User: Here is an antibody Fv modelled against the cell fate regulator YlbF from Anaerobranca. How does it sit?

Target: MNIYDKAYELAKSLKELPEYKEYQRLAEIIKKDSNTLEILLDFRKKNYEIQKMQLAGKTVDPKKIEEGKKLYEIIKLNKYANDFLAMEYRLGKIILDLQRILGESIKMEFPVEDITH

Starting design: VH: EVQLQESGPSLVKPSQTLSLTCSVTGDSRNIYYWSWIRKFPGNKLEYMGYIDTDDDTGYHPSLKSRISITRDTSKNQYYLQLNSVTTEDTATYYCASLSSAVWGAGTTVTVSS VL: DIVLTQSPATLSVTPGDSVSLSCRASQSVNLFLHWYQQKSHESPRLLIKYASILLSGIPSRFSGSGSGTDFTLSINSVETEDFGMYFCQQVYQNPRTFGGGTKLEIK

A model of the two together, with the target as the first chain:
């Protein structure tokens, strides 16, 4: 079995995860509820704005951080939105664990000169 | 940025179908649902309904029997059809994206004989 | 449908005054209330989402408060460009509904 056959088997196993099934179920419910979808999109947009400033090395405006906290509290009032974010977080951890396993399994060490300027 | 513009007839006769087009220009990739809102004479606003990126719709219950919202993704256009109009459907019609707070300029439709 | 009642219908003020506009819901909408401004011959402009979250680009003299059934839009030191119509909107349950509006006019 070649490496790509194994990759497809892994992908199939990922689709059978309870976390993935629940994530997909919640996504379908949320897509039919524009009010729930709106709060999730507002939260994601705010987090993206904050992350973008952090990656650029800029000081994030404290008002943006406070608005993000308010949006998170509003999400907690909506069970489907809250559960969706919880499943998204759990799936994200699984993906990171798989990336770590692959990275630790293959050592691509090659002798190099220490070239520092 | 994203811009919305309504187009269609300014005058429609009673019992006919009102058909309006919302044309979208700019980067709309972060807009997940599109809605139609109307403003009656006397400044009353009514949320008519929406369509999402999966073509699922939600309509105001009072309009459900005669409203249809559709889209054409290849043209980046969104459509409102309102059947069997009366003079009470005279209003300014707006298309809007609620997630980005973007509104079209509005188009005024008069329903009269 | 959730009915939103805005009061007063008209508010006459002098530039520099501070004002409060009221929106009352027929049943609890928790925090799911938005505020819009509409000036003559313009489209509505979203000011505030979820009772109190001011949109980017909206002047800090605007603020919102309230939860449940009673909501307030406050304008600290009204400017000449603030005159026009103000609408509340609930997004708690479908259909989304608007209030009847408050006209802010120069005294």
């Amino acid at each position: 079995m070649n490496i790509y056959d194994k990759a497809y088997e892994l992908a199939k196993s990922l689709k059978e995860l309870p976390e993935y099934k629940e994530y997909q179920r919640l996504a379908e419910i949320i897509k039919k509820d524009s009010n729930t979808l709106e709060i999730l999109l507002d939260f994601r947009k705010k987090n993206y704005e904050i992350q973008k400033m952090q990656l650029a090395g800029k000081t994030v405006d404290p008002k943006k951080i406070e608005e993000g906290k308010k949006l998170y509290e509003i999400i907690k009032l909506n069970k489907y939105a809250n559960d969706f974010l919880a499943m998204e977080y759990r799936l994200g951890k699984i993906i990171l664990d798989l990336q770590r396993i692959l990275g630790e399994s293959i050592k691509m060490e090659f002798p190099v000169e220490d070239i520092t300027h | 940025e994203v811009q919305l513009q309504e187009s269609g007839p300014s005058l429609v006769k009673p019992s006919q179908t009102l058909s309006l087009t919302c044309s979208v220009t700019g980067d709309s990739r972060n807009i997940y649902y599109w809605s139609w809102i109307r403003k009656f004479p006397g400044n009353k606003l009514e949320y008519m309904g929406y369509i999402d990126t999966d073509d699922d719709t939600g309509y105001h219950p009072s309009l459900k029997s005669r409203i249809s919202i559709t889209r054409d993704t290849s043209k980046n256009q969104y459509y409102l059809q309102l059947n069997s109009v009366t003079t009470e459907d005279t209003a300014t019609y707006y298309c809007a994206s609620l997630s980005s707070a973007v509104w079209g300029a509005g188009t005024t439709v008069t329903v009269s004989s | 449908d959730i009915v939103l009642t805005q009061s007063p219908a008209t508010l006459s003020v002098t530039p520099g005054d501070s004002v409060s506009l009221s929106c009352r819901a027929s049943q609890s909408v928790n925090l799911f209330l938005h505020w819009y401004q509409q000036k003559s011959h313009e489209s509505p402009r979203l000011l505030i989402k979820y009772a109190s979250i001011l949109l980017s680009g909206i002047p800090s003299r605007f603020s919102g408060s309230g939860s449940g059934t009673d909501f307030t839009l406050s304008i600290n030191s009204v400017e000449t460009e603030d005159f026009g119509m103000y609408f509340c909107q609930q997004v708690y349950q479908n259909p989304r509904t608007f209030g009847g509006g408050t006209k802010l006019e120069i005294k």

Model: It lies across a mostly helical surface. The light chain covers a hydrophobic patch formed by Ile39, Leu71, Ile74 and Leu77 and pairs with the acidic Glu38 and Asp42, while the heavy chain meets Lys31, Ser34, Leu37 and Leu41. H: and L: mark heavy and light chain residues, numbered sequentially along each chain, and target residues have no prefix. All structures and outcomes here come from computation, with nothing measured.

User: The first round tries H:Y32F and H:D56K. What happens?

Model: H:Tyr32 rests against Leu41, and H:Asp56 grazes Lys32. Together, the substitutions leave the ranking about level, so the starting design remains the baseline. H:Phe32 keeps the Leu41 contact, suggesting that the hydroxyl is dispensable, and H:Lys56 hydrogen-bonds to the Lys32 backbone without evident benefit.

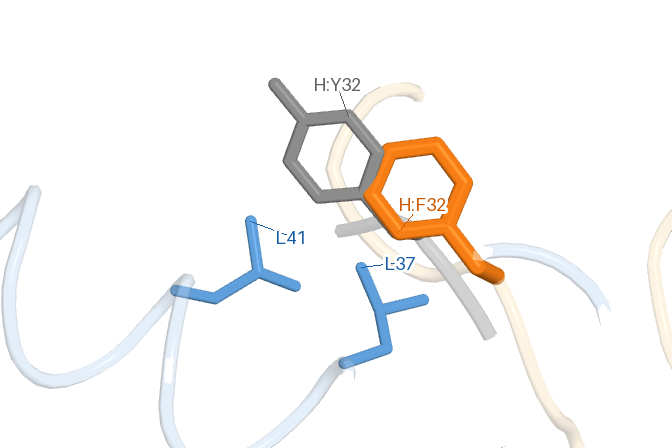
H:Y32F beside Leu37 and Leu41, with the old side chain gray, the new one orange and target residues blue. The close-ups each come from a single predicted structure, whose polar contacts are dashed; the discussion ignores those that don't recur across predictions.

User: What about L:R96L, in CDR-L3?

Model: L:Arg96 hydrogen-bonds to Asn35 and forms a salt bridge with Glu38. Predicted affinity falls sharply, and the complex cannot be modelled reliably. Leucine can make neither polar interaction, which probably explains the loss.

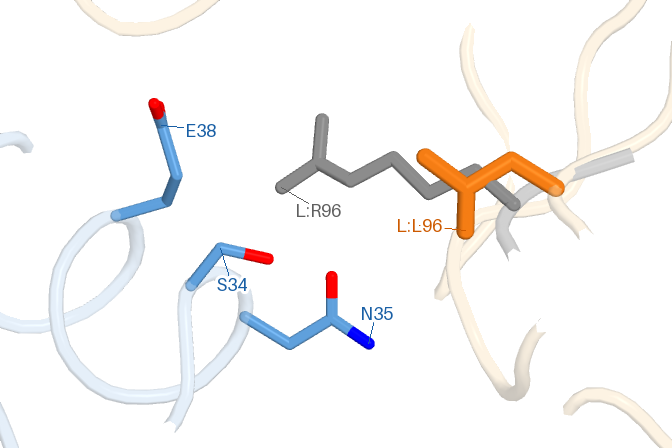
L:R96L with Ser34, Asn35 and Glu38.

User: And L:K49N with L:N94Y?

Model: The framework residue L:Lys49 bridges to Glu38 and Asp42, while L:Asn94 only brushes Ser34 and Asn35. The pair ranks far worse, with no dependable placement on the target. Removing a positive charge between two acids is the likelier cause, though the bulky tyrosine could contribute.

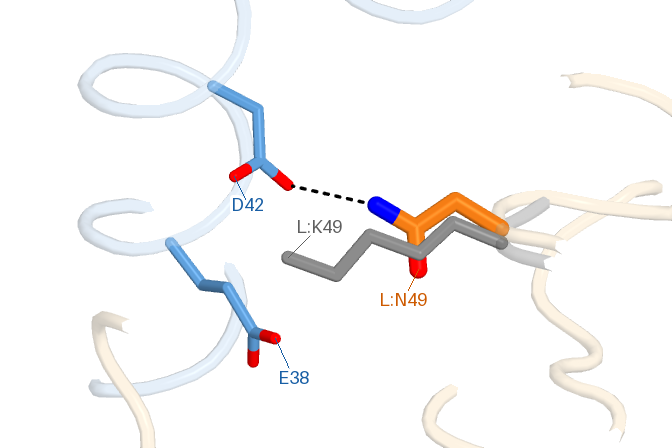
L:K49N with Glu38 and Asp42.

User: How does L:Y50P fare?

Model: L:Tyr50, in CDR-L2, lies against Ile39, Asp42, Leu71 and Ile74, hydrogen-bonding to Asp42 and the Ile39 backbone. The result is a large predicted loss and an uncertain binding mode. Proline lacks both the aromatic ring and the hydroxyl, and may also distort the loop.

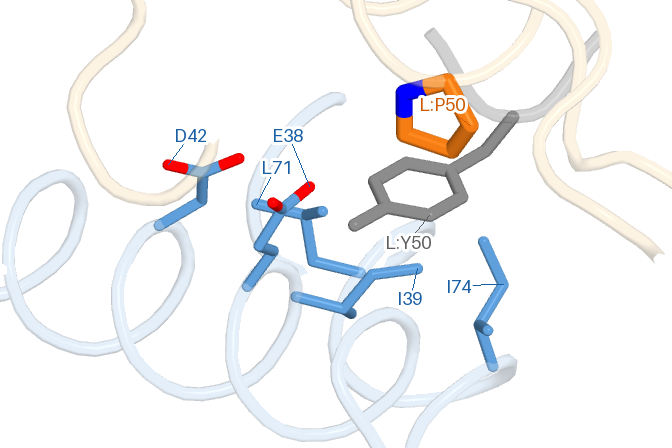
L:Y50P among Glu38, Ile39, Asp42, Leu71 and Ile74.

User: In the same loop, what does L:I53L do?

Model: L:Ile53 contacts Glu67, Lys70 and Leu71. This design ranks better and becomes the baseline. L:Leu53 keeps Glu67 and Leu71 but lets go of Lys70. The two side chains are equal in size and both hydrophobic, so leucine's branching may simply fit this helix better.

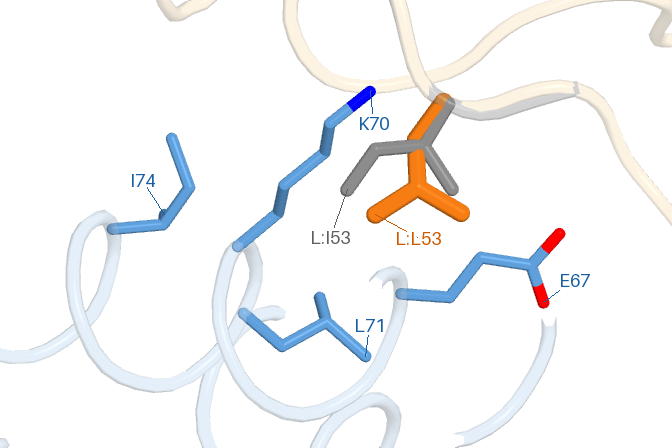
L:I53L with Glu67, Lys70, Leu71 and Ile74.

User: What comes of H:A101G, in CDR-H3?

Model: H:Ala101 has no lasting contact with the target. Predicted affinity is essentially unchanged, and the baseline stays. Glycine makes no steady contact either, so the methyl group seems to matter little.

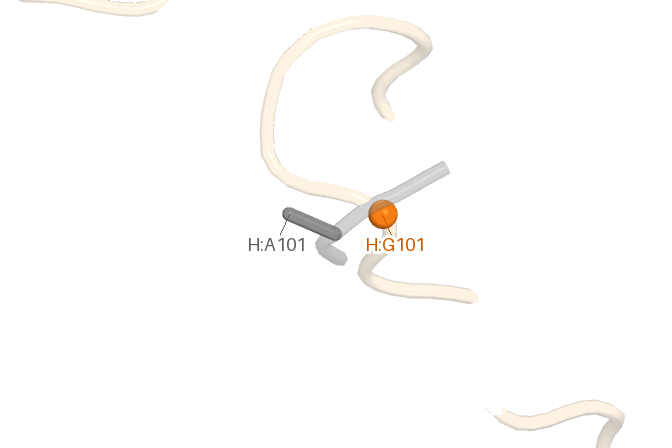
H:A101G, with no target residue close enough to draw.

User: Suppose L:Y50I is combined with L:Y92N?

Model: L:Tyr50 spans the hydrophobic patch and bonds to Asp42, whereas L:Tyr92 just skims Asn35. The combination is predicted to bind much worse. L:Ile50 retains only Ile74, and L:Asn92 still skims Asn35. L:Leu31 loses Leu77, and L:Phe32 leaves Ile74 and Leu77 for Asn35. New salt bridges from H:Asp52 and H:Asp54 to Lys32 do not compensate. Hydrophobicity alone apparently cannot replace the tyrosine's reach and hydrogen bonding.

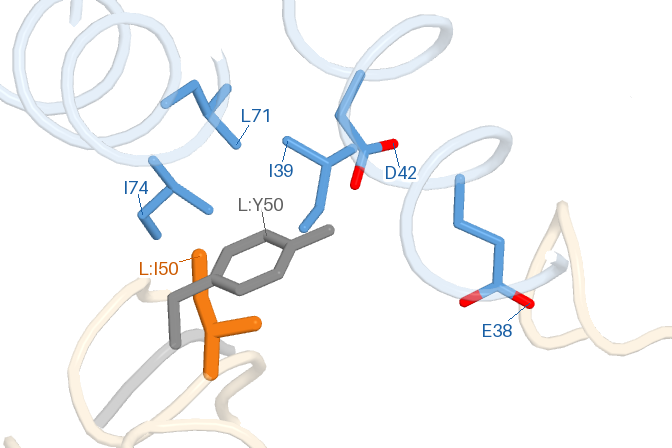
L:Y50I among Glu38, Ile39, Asp42, Leu71 and Ile74.

User: How about H:Y32F with L:Y50H?

Model: The two tyrosines sit on Leu41 and across the patch beside Asp42, respectively. Predicted affinity drops steeply, and no trustworthy arrangement emerges. Since H:Y32F was tolerated in the first round, suspicion falls on histidine, which may be too short and polar to span the site.

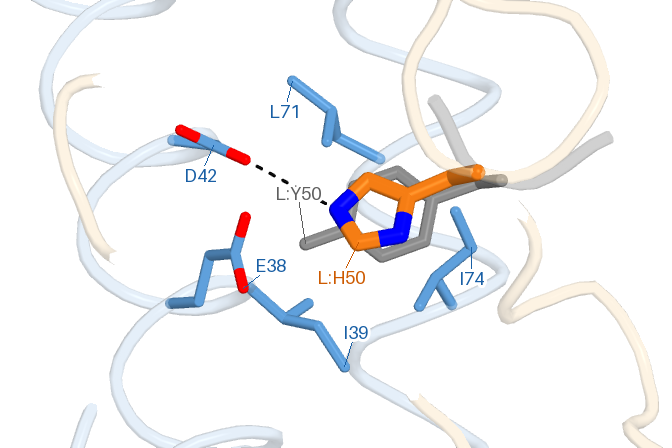
L:Y50H among Glu38, Ile39, Asp42, Leu71 and Ile74.

User: What follows from L:L31P and L:L53N?

Model: L:Leu31 covers Ile74 and Leu77, and L:Leu53 meets Glu67 and Leu71. This round ranks worse. Proline keeps both partners, but L:Asn53 contacts only Lys70, and L:Lys49 and L:Tyr50 no longer nestle against Asp42. A polar amide plausibly suits Leu71 poorly, although the proline's effect cannot be separated out.

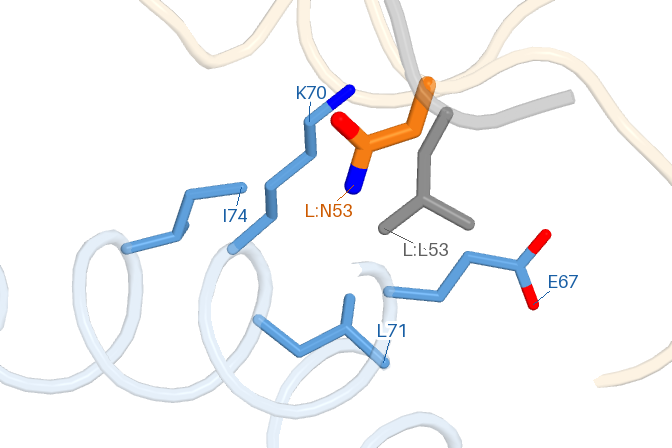
L:L53N with Glu67, Lys70, Leu71 and Ile74.

User: Does H:Y50V change anything?

Model: In the baseline, this CDR-H2 tyrosine makes only glancing contact with Lys32 and Ser34. The ranking holds about steady, and the substitution is not kept. Valine has no persistent contact, so this ring appears peripheral, unlike its light chain namesake.

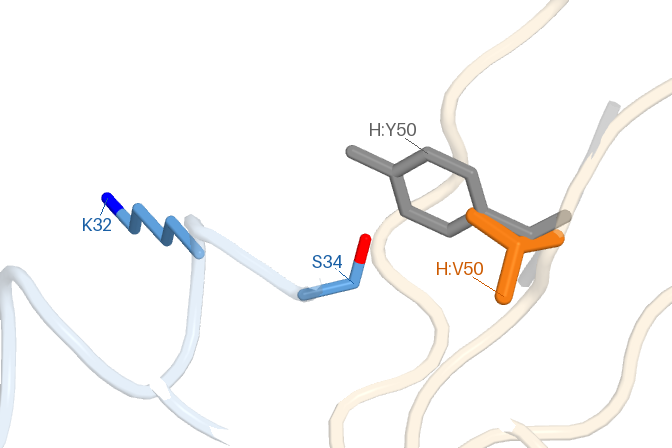
H:Y50V near Lys32 and Ser34.

User: What is the effect of H:Y32T plus L:F32Y?

Model: H:Tyr32 leans on Leu41, and L:Phe32 on Ile39, Ile74 and Leu77. Together they give a predicted loss. Threonine still reaches Leu41. L:Tyr32 keeps Ile74 and bonds to its backbone, but gives up Ile39 and Leu77. L:His34 also loses its hydrogen bond to Glu38, while L:Leu53 picks up Lys70. The added hydroxyl may pull the ring off the patch, though threonine could share the blame.

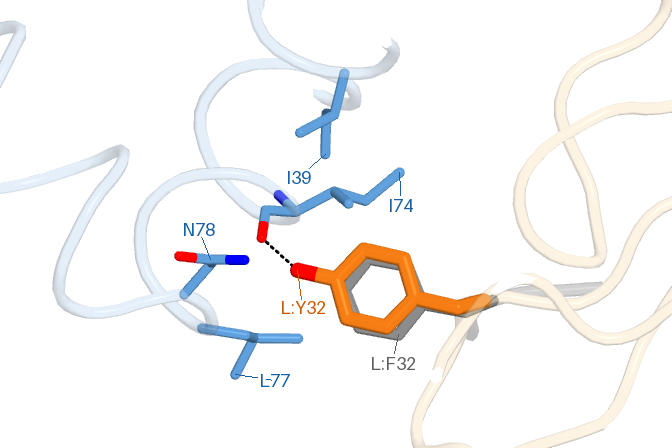
L:F32Y with Ile39, Ile74, Leu77 and Asn78.

User: And L:N30G with L:Y92H?

Model: Both sit at the rim, with L:Asn30 brushing Leu77 and L:Tyr92 brushing Asn35. The design is predicted to bind worse. Glycine loses its faint contact and histidine keeps its own, changes too small to explain the result.

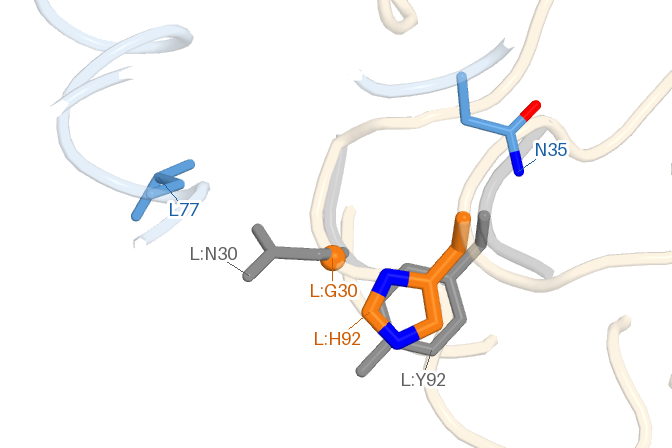
L:Y92H and L:N30G near Asn35 and Leu77.

User: Where does L:S52P lead?

Model: L:Ser52 scarcely reaches Lys70. Predicted affinity falls. Proline makes no steady contact, and neighbouring L:Leu53 shifts from Glu67 toward Lys70. Constraining the backbone may move CDR-L2 out of its preferred position.

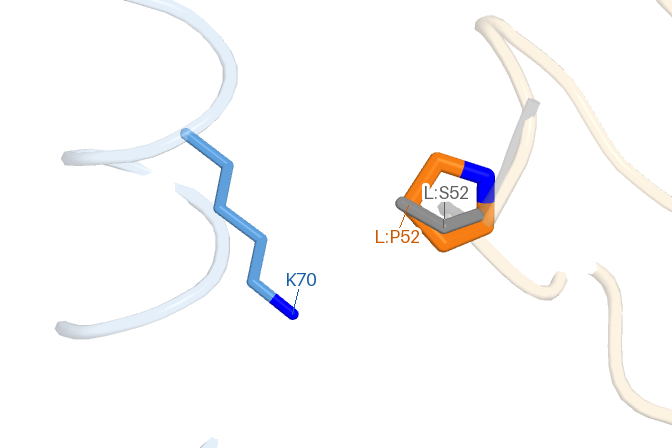
L:S52P near Lys70.

User: What happens with H:Y33W and L:F32W?

Model: H:Tyr33 lies on Ser34 and Leu37 and bonds to the Lys31 backbone, while L:Phe32 covers Ile39, Ile74 and Leu77. The double tryptophan ranks worse. H:Trp33 spreads onto Lys31 and Lys32 but loses the hydrogen bond. L:Trp32 trades Leu77 for Asn35, and L:Leu31 loses Leu77 too, although L:Tyr50 gains a bond to the Ile39 backbone. The larger rings may displace useful packing, but neither is tested alone.

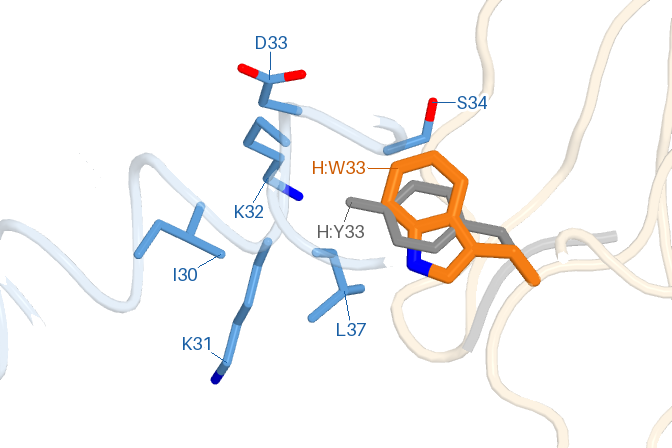
H:Y33W along the stretch from Ile30 to Ser34, with Leu37.

User: How do H:L98H and L:R96F turn out?

Model: H:Leu98 sits against Ser34, and L:Arg96 holds Asn35 and Glu38. The predicted loss is large, leaving no credible model of the complex. As with leucine earlier, a nonpolar residue at L:96 removes Glu38's salt bridge. That could suffice, so the histidine's role is unclear.

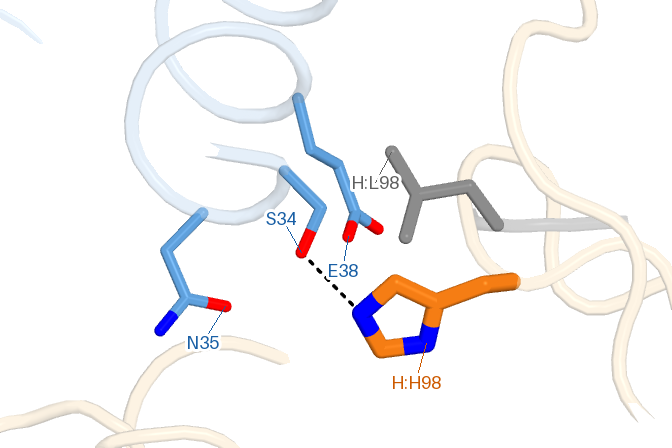
H:L98H with Ser34, Asn35 and Glu38.

User: What about H:S100L with L:N30Q?

Model: H:Ser100 makes no steady target contact, and L:Asn30 grazes Leu77. Predicted affinity rises, and both substitutions join L:I53L in the baseline. Leucine still has no steady partner and glutamine still only grazes Leu77, so the contacts neither explain the gain nor show which substitution supplies it.

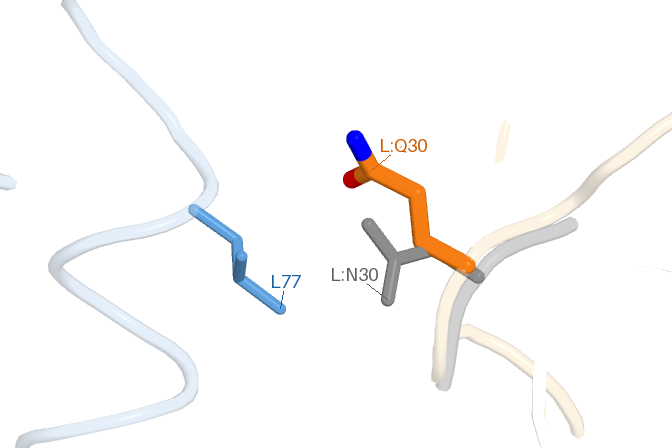
L:N30Q near Leu77.

User: And L:Y50K together with L:L54I?

Model: L:Tyr50 still spans the patch and bonds to Asp42, while L:Leu54 lightly meets Glu67. The design ranks far worse, and its placement is unresolved. Lysine could in principle pair with Asp42, but probably cannot replace the ring's packing. Every design lacking this tyrosine has suffered heavily, making it the main suspect.

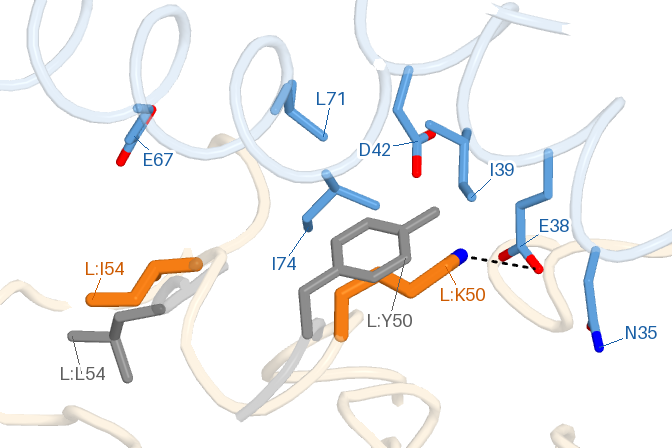
L:Y50K and L:L54I with target residues including Ile39, Asp42, Glu67, Leu71 and Ile74.

User: What do H:Y33F and H:A101G do?

Model: H:Tyr33 rests on Ser34 and Leu37, and H:Ala101 has no lasting partner. The pair brings a predicted gain and is carried forward. H:Phe33 adds Lys32 and Asp33 to the old contacts, while glycine remains unengaged. H:Asp52 and H:Asp54 gain salt bridges to Lys32, as H:Tyr50 loses its contacts with Ser34 and the Lys32 backbone. H:A101G alone was neutral on an earlier baseline, so phenylalanine is the likelier contributor, perhaps settling closer without a hydroxyl.

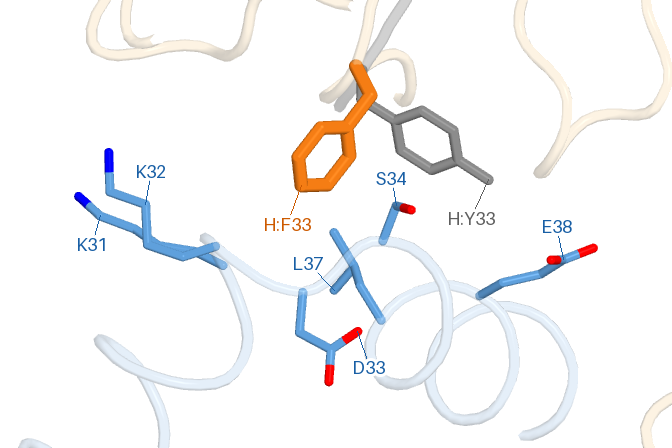
H:Y33F with Lys31, Lys32, Asp33, Ser34, Leu37 and Glu38.

User: Which design is best overall?

Model: That one, carrying H:Y33F, H:S100L, H:A101G, L:N30Q and L:I53L. It ranks far better than the start, and its interface is predicted with confidence.

Final design: VH: EVQLQESGPSLVKPSQTLSLTCSVTGDSRNIYFWSWIRKFPGNKLEYMGYIDTDDDTGYHPSLKSRISITRDTSKNQYYLQLNSVTTEDTATYYCASLSLGVWGAGTTVTVSS VL: DIVLTQSPATLSVTPGDSVSLSCRASQSVQLFLHWYQQKSHESPRLLIKYASLLLSGIPSRFSGSGSGTDFTLSINSVETEDFGMYFCQQVYQNPRTFGGGTKLEIK

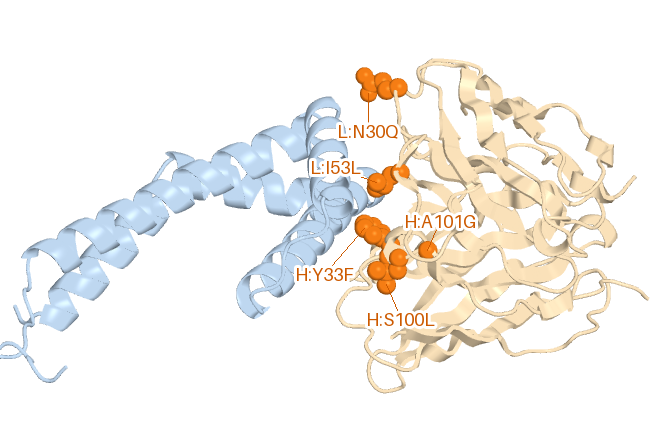
The whole final complex, with the target pale blue, the binder pale orange and side chains that differ from the start as orange spheres.

User: So what does this target want from a binder?

Model: The predictions favor a light chain core that combines packing with complementary charge. Tyrosine at L:50 covers Ile39, Leu71 and Ile74 while bonding to Asp42. Arginine at L:96 serves Asn35 and Glu38, and lysine at L:49 pairs with Glu38 and Asp42. Around them, the preferred designs have leucine at L:53 against Leu71, and L:Leu31 and L:Phe32 over Ile74 and Leu77.

On the heavy chain, they favor phenylalanine at H:33 over Ser34 and Leu37, an aromatic ring at H:32 against Leu41, and CDR-H2 aspartates facing Lys31 and Lys32. H:50 and H:101 appear more tolerant.

They argue against replacing L:Tyr50, removing either core positive charge, or putting proline in CDR-L2. With less certainty, since these substitutions came in pairs, they also disfavor a polar residue at L:53 and larger rings at L:32 or H:33.